The starting design was a 77-residue helical minibinder directed against a polyketide cyclase from an unclassified Pseudonocardia. All structures and binding outcomes described here were computed, not measured.

Target sequence: MRTPTASATTTVAASPETVYHLVSDLPRMGEWSPENTGGRWVGTPTGPVVGARFAGTNRRGLRRWPTTTVVTDATPGRRFAFETRLGPVTAAEWIYEITPTGTGCEVTESWVDLRRAPVVAIGRVVTGVRDRAAFTRDMLTTTLEKLKATAERED

Starting binder sequence: MLSKEEQRELLKEALRAIRAAKAAGGAQLGDVALKFFGEFEERASEENVDVFAKILEAKVDLDFSEEEIEEAAEKIN

The predicted pose of the binder on its target:
């Protein structure tokens, strides 16, 4: 629904189901994310369904911080999306879209910047990243290439 | 909502804690900053949440002197 602030697309020689199981397995996100190191599902439900909550752990250099994630779309083999909070306030939406191809799938990772000014300022203190949008744009392709490599290995 | 004076005191407490966390190497800086951001969001006016944010934006090294902390508190409405 929302227009992404940044997005990137890659082709993956793996089934849509393989990619979906990876992107929806948030505890494994640290294998391709530049900052997230994993985390755990909190409360119920305890898996990747709409409304599920995930407590993320993150690191950048000496900086560490928690995030809270709520799953907003869980359409197997097609789409997985979640909102991420920094403290009490929603900061972003992340969207993975998967489109079957003849030899695998096309995967688009999108980021929607939802930050208001106070969240921007706090985020700079917390993460040490002065320009979150530029950082995110720079890292989308790298993240997708890591996801691609993992998916092609595990398919 | 906290009184104006209580919000001033919350601001000073936040800046001292953030300064201390940064000086200690920064491992707990995120937790400390998020704790106080949450307290401001819950207990302070929207205007003063903006004041808190602007103060943090203005001092990148977070190494507030006591004089700077007192000056910042004067900006609370």
């Amino acid at each position: 629904m929302r227009t992404p602030t940044a997005s990137a697309t890659t082709t993956v020689a793996a089934s849509p189901e393989t990619v979906y199981h990876l992107v929806s397995d948030l505890p494994r996100m640290g294998e391709w994310s530049p900052e997230n190191t994993g985390g755990r599902w909190v409360g119920t439900p305890t898996g990747p369904v709409v409304g599920a909550r995930f407590a993320g752990t993150n690191r950048r250099g000496l900086r560490r911080w928690p995030t809270t994630t709520v799953v907003t779309d869980a359409t197997p083999g097609r789409r997985f999306a979640f909102e991420t909070r920094l403290g009490p306030v929603t900061a972003a939406e992340w969207i993975y879209e998967i489109t079957p191809t003849g030899t695998g799938c096309e995967v688009t990772e999108s980021w929607v910047d939802l930050r208001r000014a106070p969240v921007v300022a706090i985020g700079r203190v917390v993460t040490g990243v002065r320009d979150r949008a530029a950082f995110t744009r720079d890292m989308l392709t790298t993240t997708l290439e890591k996801l691609k490599a993992t998916a092609e290995r595990e398919d | 909502m906290l009184s104006k004076e209580e919000q001033r005191e919350l601001l000073k407490e936040a800046l001292r804690a953030i300064r201390a966390a940064k000086a200690a190497g920064g491992a707990q800086l995120g937790d400390v900053a998020l704790k106080f951001f949450g307290e401001f969001e819950e207990r302070a006016s929207e205007e003063n949440v903006d004041v808190f944010a602007k103060i943090l934006e203005a001092k990148v090294d977070l190494d507030f002197s006591e004089e700077e902390i007192e000056e910042a508190a004067e900006k609370i409405n």

The binder laid its second and third helices across a largely hydrophobic surface. From helix 2, L34 met target P66, L86 and V126, F37 met target V89, P118, V119 and I122, and E41 lay against target P88 and V89. Binder V49, F52, A53, L56 and E57 lined the target helix spanning P118 to V126, with E57 forming a salt bridge to target R124.

## Design 1: A27->R + D31->P

The paired swap A27->R + D31->P was predicted to boost binding and was carried forward. In a binder loop, alanine had only grazed target L62 and R64, whereas arginine lay against R64 despite their like charges. In helix 2, position 31 traded a faint contact with target P66 for one with R64. Added side-chain contact or a stiffer backbone may have helped, but the two effects were not separated.

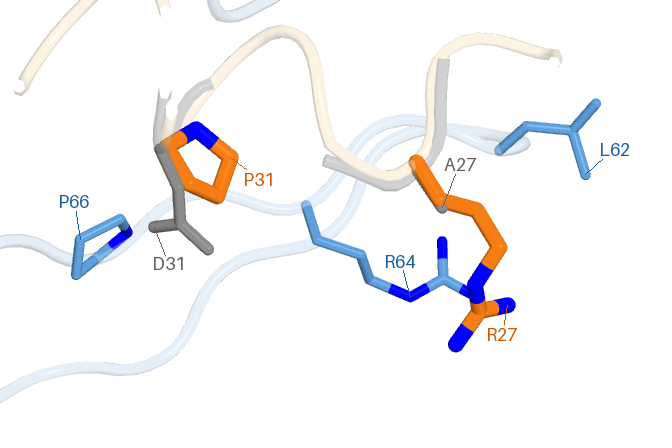
A27->R + D31->P beside target L62, R64 and P66, with old side chains in gray, new ones in orange and target residues in blue. Only one of the repeated predictions is pictured each time, with dashes for its possible hydrogen bonds; the text follows the consensus of the predictions, so the two can differ.

## Design 2: L34->M

L34->M brought a large predicted loss. Methionine at this helix 2 position reached target P66, L86 and V126 just as leucine had, so the contacts did not explain the result. The site may prefer the branched, less flexible shape of leucine.

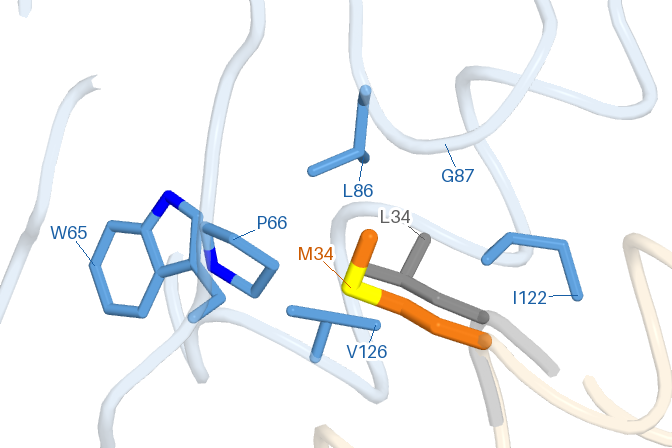
L34->M among target P66, L86 and V126.

## Design 3: E57->W + L62->F

With E57->W + L62->F, the binder underperformed severely in silico and could not be placed reliably. Binder E57 had contacted target A121 and paired with R124, while binder L62 had brushed target V125. Tryptophan cannot form that salt bridge, although the bulk of either new ring could also have been responsible.

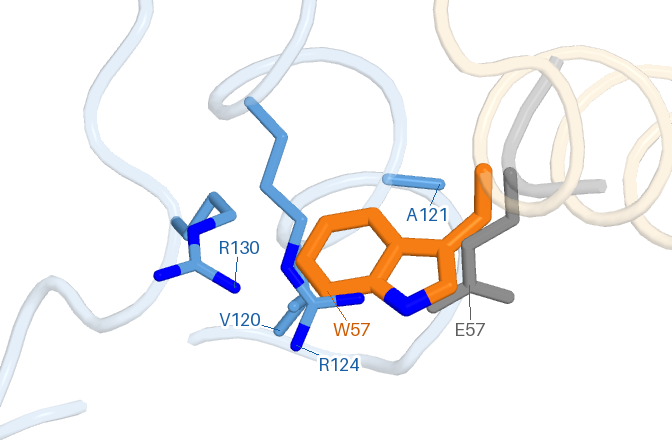
E57->W overlaid on the earlier pose, near target A121 and R124.

## Design 4: G30->E + F52->N

G30->E + F52->N was predicted to be strongly deleterious, leaving the binding mode uncertain. Binder G30 had sat close to target R64 and V126, and binder F52 had covered target I122. Glutamate may have crowded helix 2, or the small, polar asparagine may have deprived helix 3 of a hydrophobic contact.

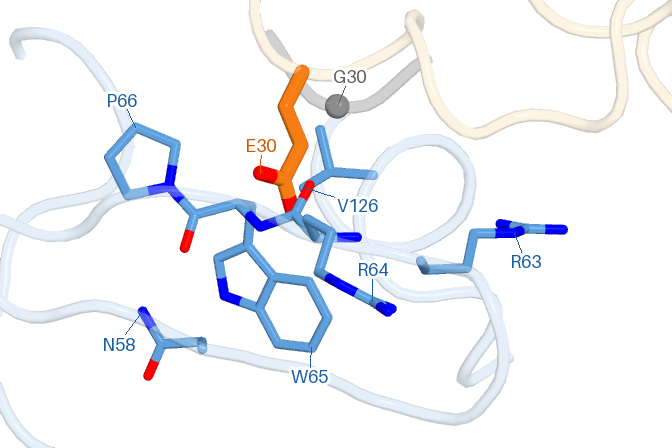
G30->E superimposed on the earlier pose, with target R64, P66 and V126.

## Design 5: R27->L + A33->S

Combining R27->L + A33->S gave a far poorer predicted binder with no dependable placement. Binder R27 had rested against target R64, and A33 in helix 2 had lightly touched target V125 and V126. A hydroxyl might be poorly suited to those valines, but the loop swap could have shared the blame.

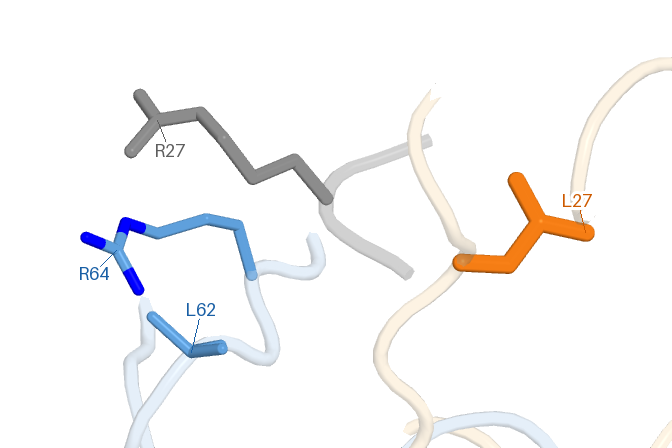
R27->L laid onto the earlier pose, beside target L62 and R64.

## Design 6: L29->F

The L29->F variant outperformed design 1 in silico and became the best design so far. Both side chains contacted target V125 from helix 2, and the broader aromatic ring may have covered the valine more effectively. The gain came even though binder L56 lost its own contact with V125.

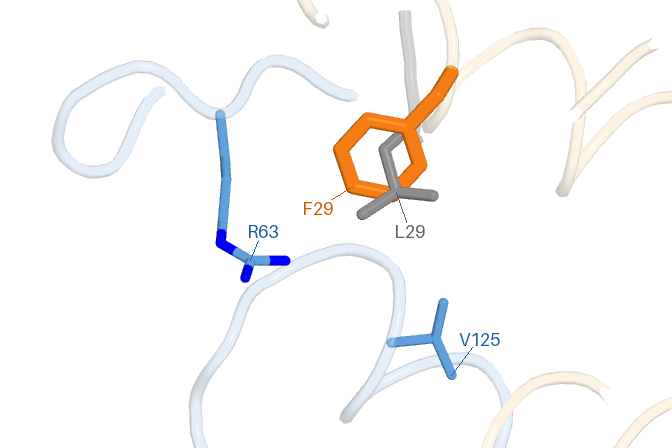
L29->F next to target R63 and V125.

## Design 7: E41->A

E41->A was predicted to diminish binding. The binder's glutamate had lain along target P88 and V89, while alanine scarcely reached V89. The methylene groups of glutamate can make nonpolar contacts, and shortening the side chain probably gave these up.

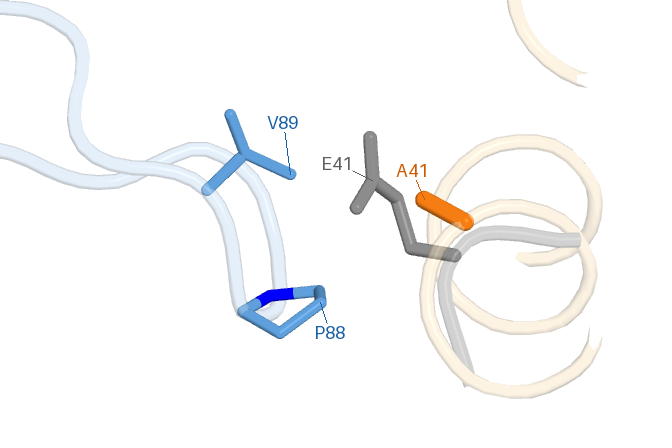
E41->A facing target P88 and V89.

## Design 8: G30->V

A large predicted loss followed from G30->V alone, and the model found no trustworthy arrangement of the complex. The binder's glycine had approached target R64 and V126 even without a side chain. This suggested too little room for a branched residue, consistent with design 4.

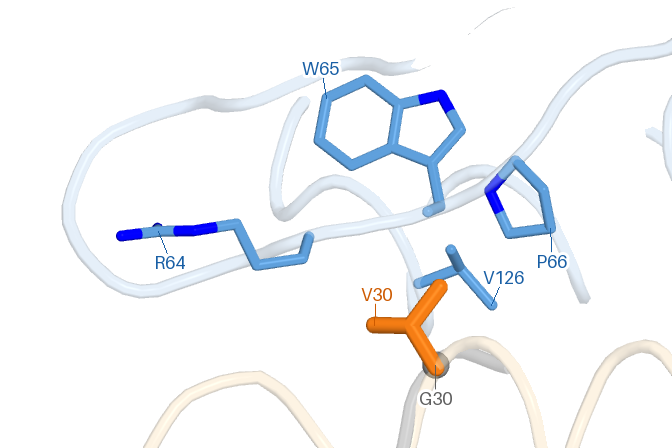
G30->V overlaid on the earlier pose, among target R64, W65, P66 and V126.

## Design 9: P31->D + I76->F

P31->D + I76->F produced a poorer predicted binder than design 6. Proline and aspartate at binder position 31 both contacted target P66, and position 76, near the binder's C-terminus, had no consistent target contact in either form. The contacts therefore offered no explanation, though losing the rigidity of proline was one possibility.

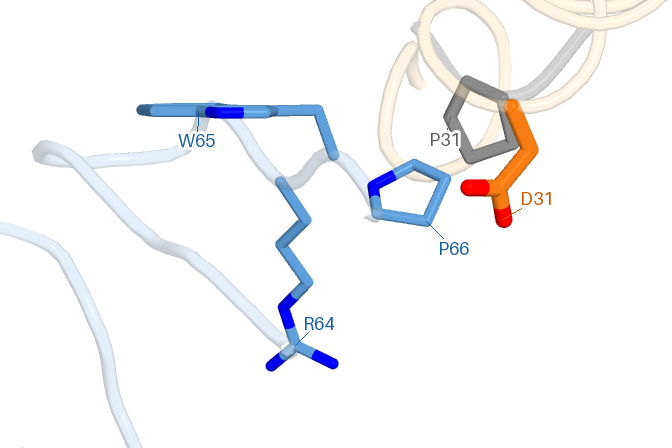
P31->D beside target R64, W65 and P66.

## Design 10: F29->L + E41->S

The pair F29->L + E41->S was predicted to be deleterious. The restored leucine met target R63 and V125, and binder L56 regained V125, but serine lost target V89 and only skimmed P88. Designs 6 and 7 suggested that both removing the ring and shortening residue 41 could have contributed.

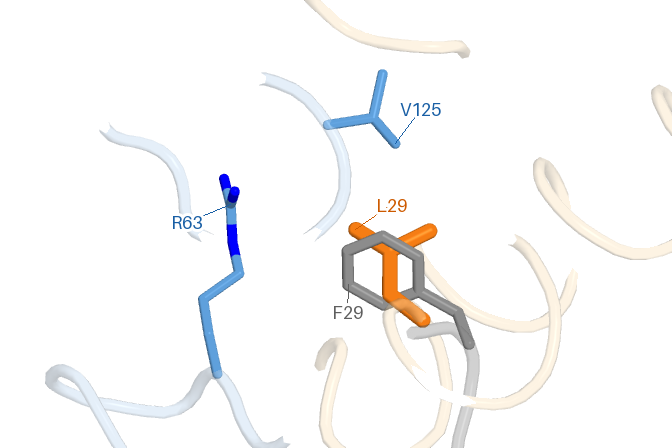
F29->L near target R63 and V125.

## Design 11: L34->M

Made this time on design 6, L34->M was again predicted to diminish binding sharply. The binder's leucine had been seated among target P66, L86 and V126, whereas the methionine variant had no well-defined position. The repeat strengthened the inference that hydrophobicity alone was insufficient here.

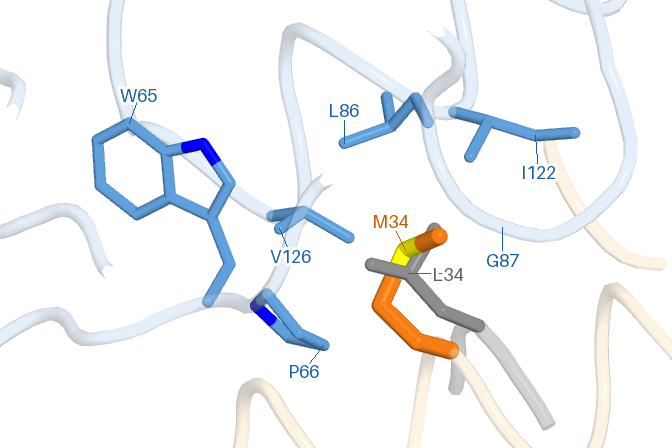
L34->M with target P66, L86, G87 and V126.

## Design 12: F29->L + A33->I

F29->L + A33->I yielded a predicted gain and replaced design 6 as the best design so far. Binder A33 had made only marginal contact with target V126, but isoleucine settled against both I122 and V126. Meanwhile, binder residue 29 ceased to engage the target consistently, and binder E41 lost target P88.

Because position 29 had returned to leucine, this sequence differed from design 1 only by A33->I. That swap thus accounted for the advance over design 1, probably by filling hydrophobic space between helix 2 and the target helix.

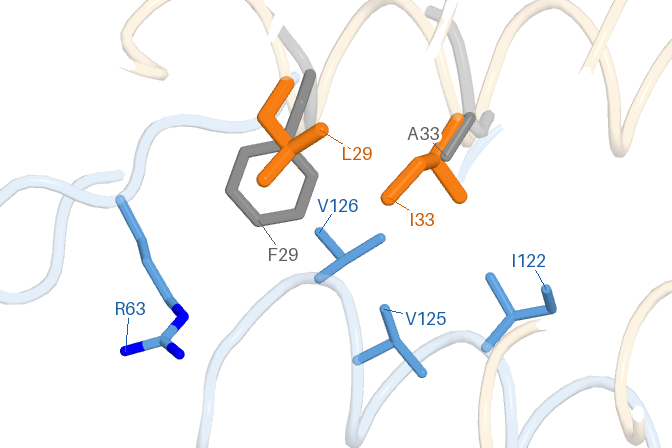
F29->L + A33->I against target R63, I122, V125 and V126.

## Design 13: D50->G + A53->Q

D50->G + A53->Q underperformed badly in silico, and its orientation on the target was unresolved. In binder helix 3, D50 had grazed target P118, while A53 had fitted against P118 and I122. Glutamine may have been too large for that close approach, and glycine may have destabilized the helix.

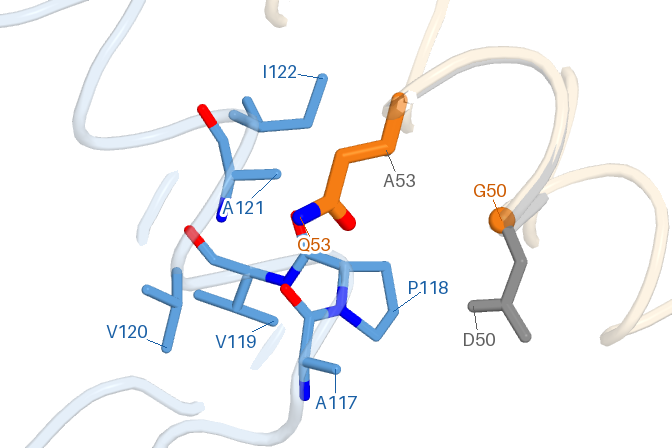
D50->G + A53->Q laid onto the earlier pose, near target P118 and I122.

## Design 14: S45->P + N77->Q

The swaps S45->P + N77->Q led to a predicted loss. Neither binder loop position engaged the target steadily before or after, yet the interface shifted. Binder E41 left target V89 for a salt bridge with R116, binder L56 replaced F52 against target I122, and binder E57 gained target V125. The effect was presumably indirect, perhaps through proline altering the turn between helices 2 and 3.

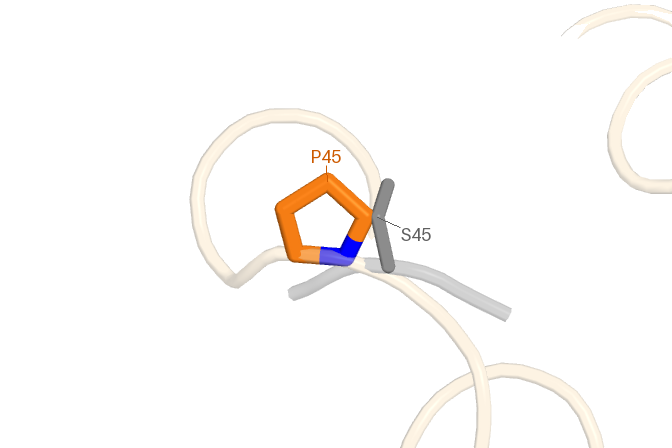
S45->P, with no target residue close enough to be drawn.

## Design 15: L34->V + F37->Q

L34->V + F37->Q was a much poorer predicted binder, for which no credible complex emerged. Binder L34 had contacted target P66, L86, G87 and V126, and binder F37 had spanned target V89, P118, V119 and I122. Shortening one and making the other polar probably disrupted the hydrophobic centre, though their separate costs were unknown.

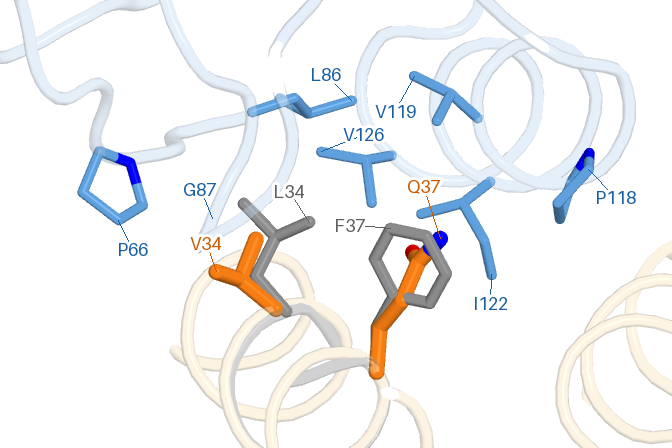
L34->V + F37->Q superimposed on the earlier pose, with target P66, L86, P118, I122 and V126.

## Design 16: E41->L + E57->G

Together, E41->L + E57->G were predicted to diminish binding. The new leucine kept target V89 and added P88, but glycine gave up target A121 and the R124 salt bridge, merely brushing V125. The losses on binder helix 3 seemed the likelier cause, although neither swap was tried alone.

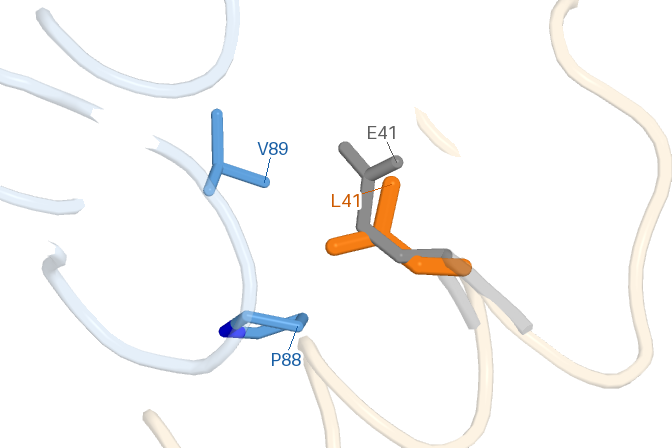
E41->L beside target P88 and V89.

## Design 17: P31->L + F37->W

P31->L + F37->W was predicted to be highly deleterious. Leucine made fuller contact with target P66, tryptophan spread onto target L86, G87 and P88, and binder E41 regained P88. However, binder residue 37 lost target P118, and binder I33 lost target I122. The larger ring may have disturbed the fit against the target helix, although removing proline could also have mattered.

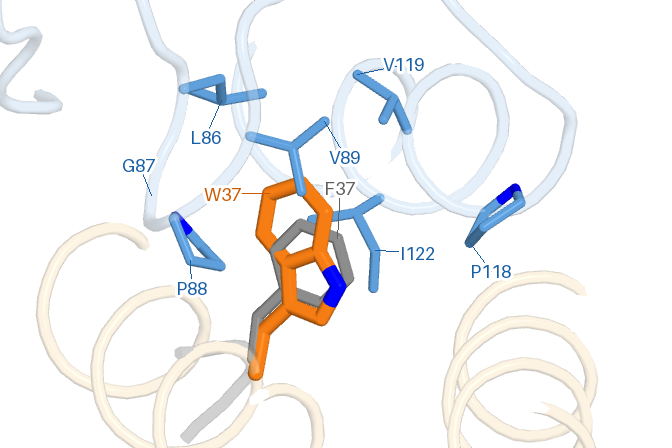
F37->W among target L86, P88, V89, P118 and I122.

## Design 18: R27->I

R27->I was predicted to be roughly neutral and was not retained. Isoleucine removed the like-charge pairing with target R64 but kept only a glancing contact there, while binder E41 recovered target P88. Reduced repulsion may have offset reduced contact, and arginine appeared dispensable in this loop.

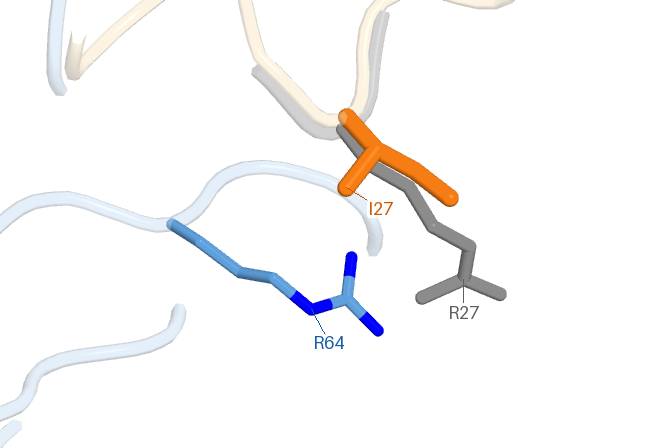
R27->I next to target R64.

## The resulting design and the target's preferences

Design 12 was the best overall and a far better predicted binder than the start. It carried A27->R + D31->P + A33->I, and its interface was modelled with confidence.

Final binder sequence: MLSKEEQRELLKEALRAIRAAKAAGGRQLGPVILKFFGEFEERASEENVDVFAKILEAKVDLDFSEEEIEEAAEKIN

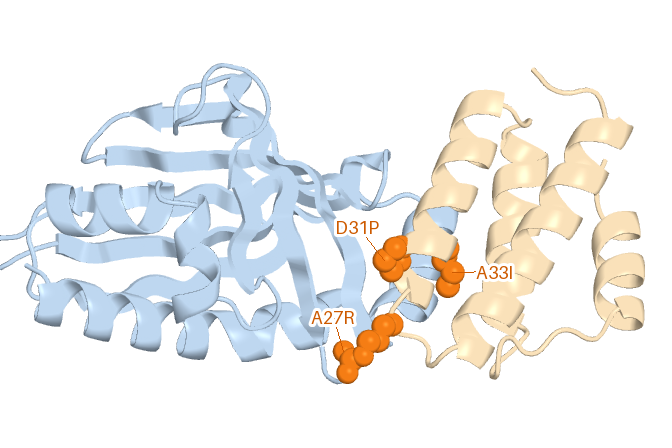
The final complex, with the target in pale blue, the binder in pale orange and side chains that differ from the start as orange spheres.

The predictions favored a closely fitted hydrophobic core on binder helix 2: isoleucine at 33 against target I122 and V126, leucine at 34 against target P66, L86, G87 and V126, and phenylalanine at 37 between target V89 and the target helix. Around this core they favored glycine at binder position 30 and a side chain at 41 long enough to lie on target V89. Binder R27 and P31 were gained only as a pair, and isoleucine served about equally well at 27.

On binder helix 3, the favored designs kept F52 against target I122, a small A53 beside target P118, and E57 paired with target R124, although this evidence came from double swaps. The predictions argued most directly against methionine at binder position 34, valine at 30 and alanine at 41. More tentatively, they disfavored polar residues at 33, 37 or 52, extra bulk at 37 or 53, and loss of the acidic side chain at 57.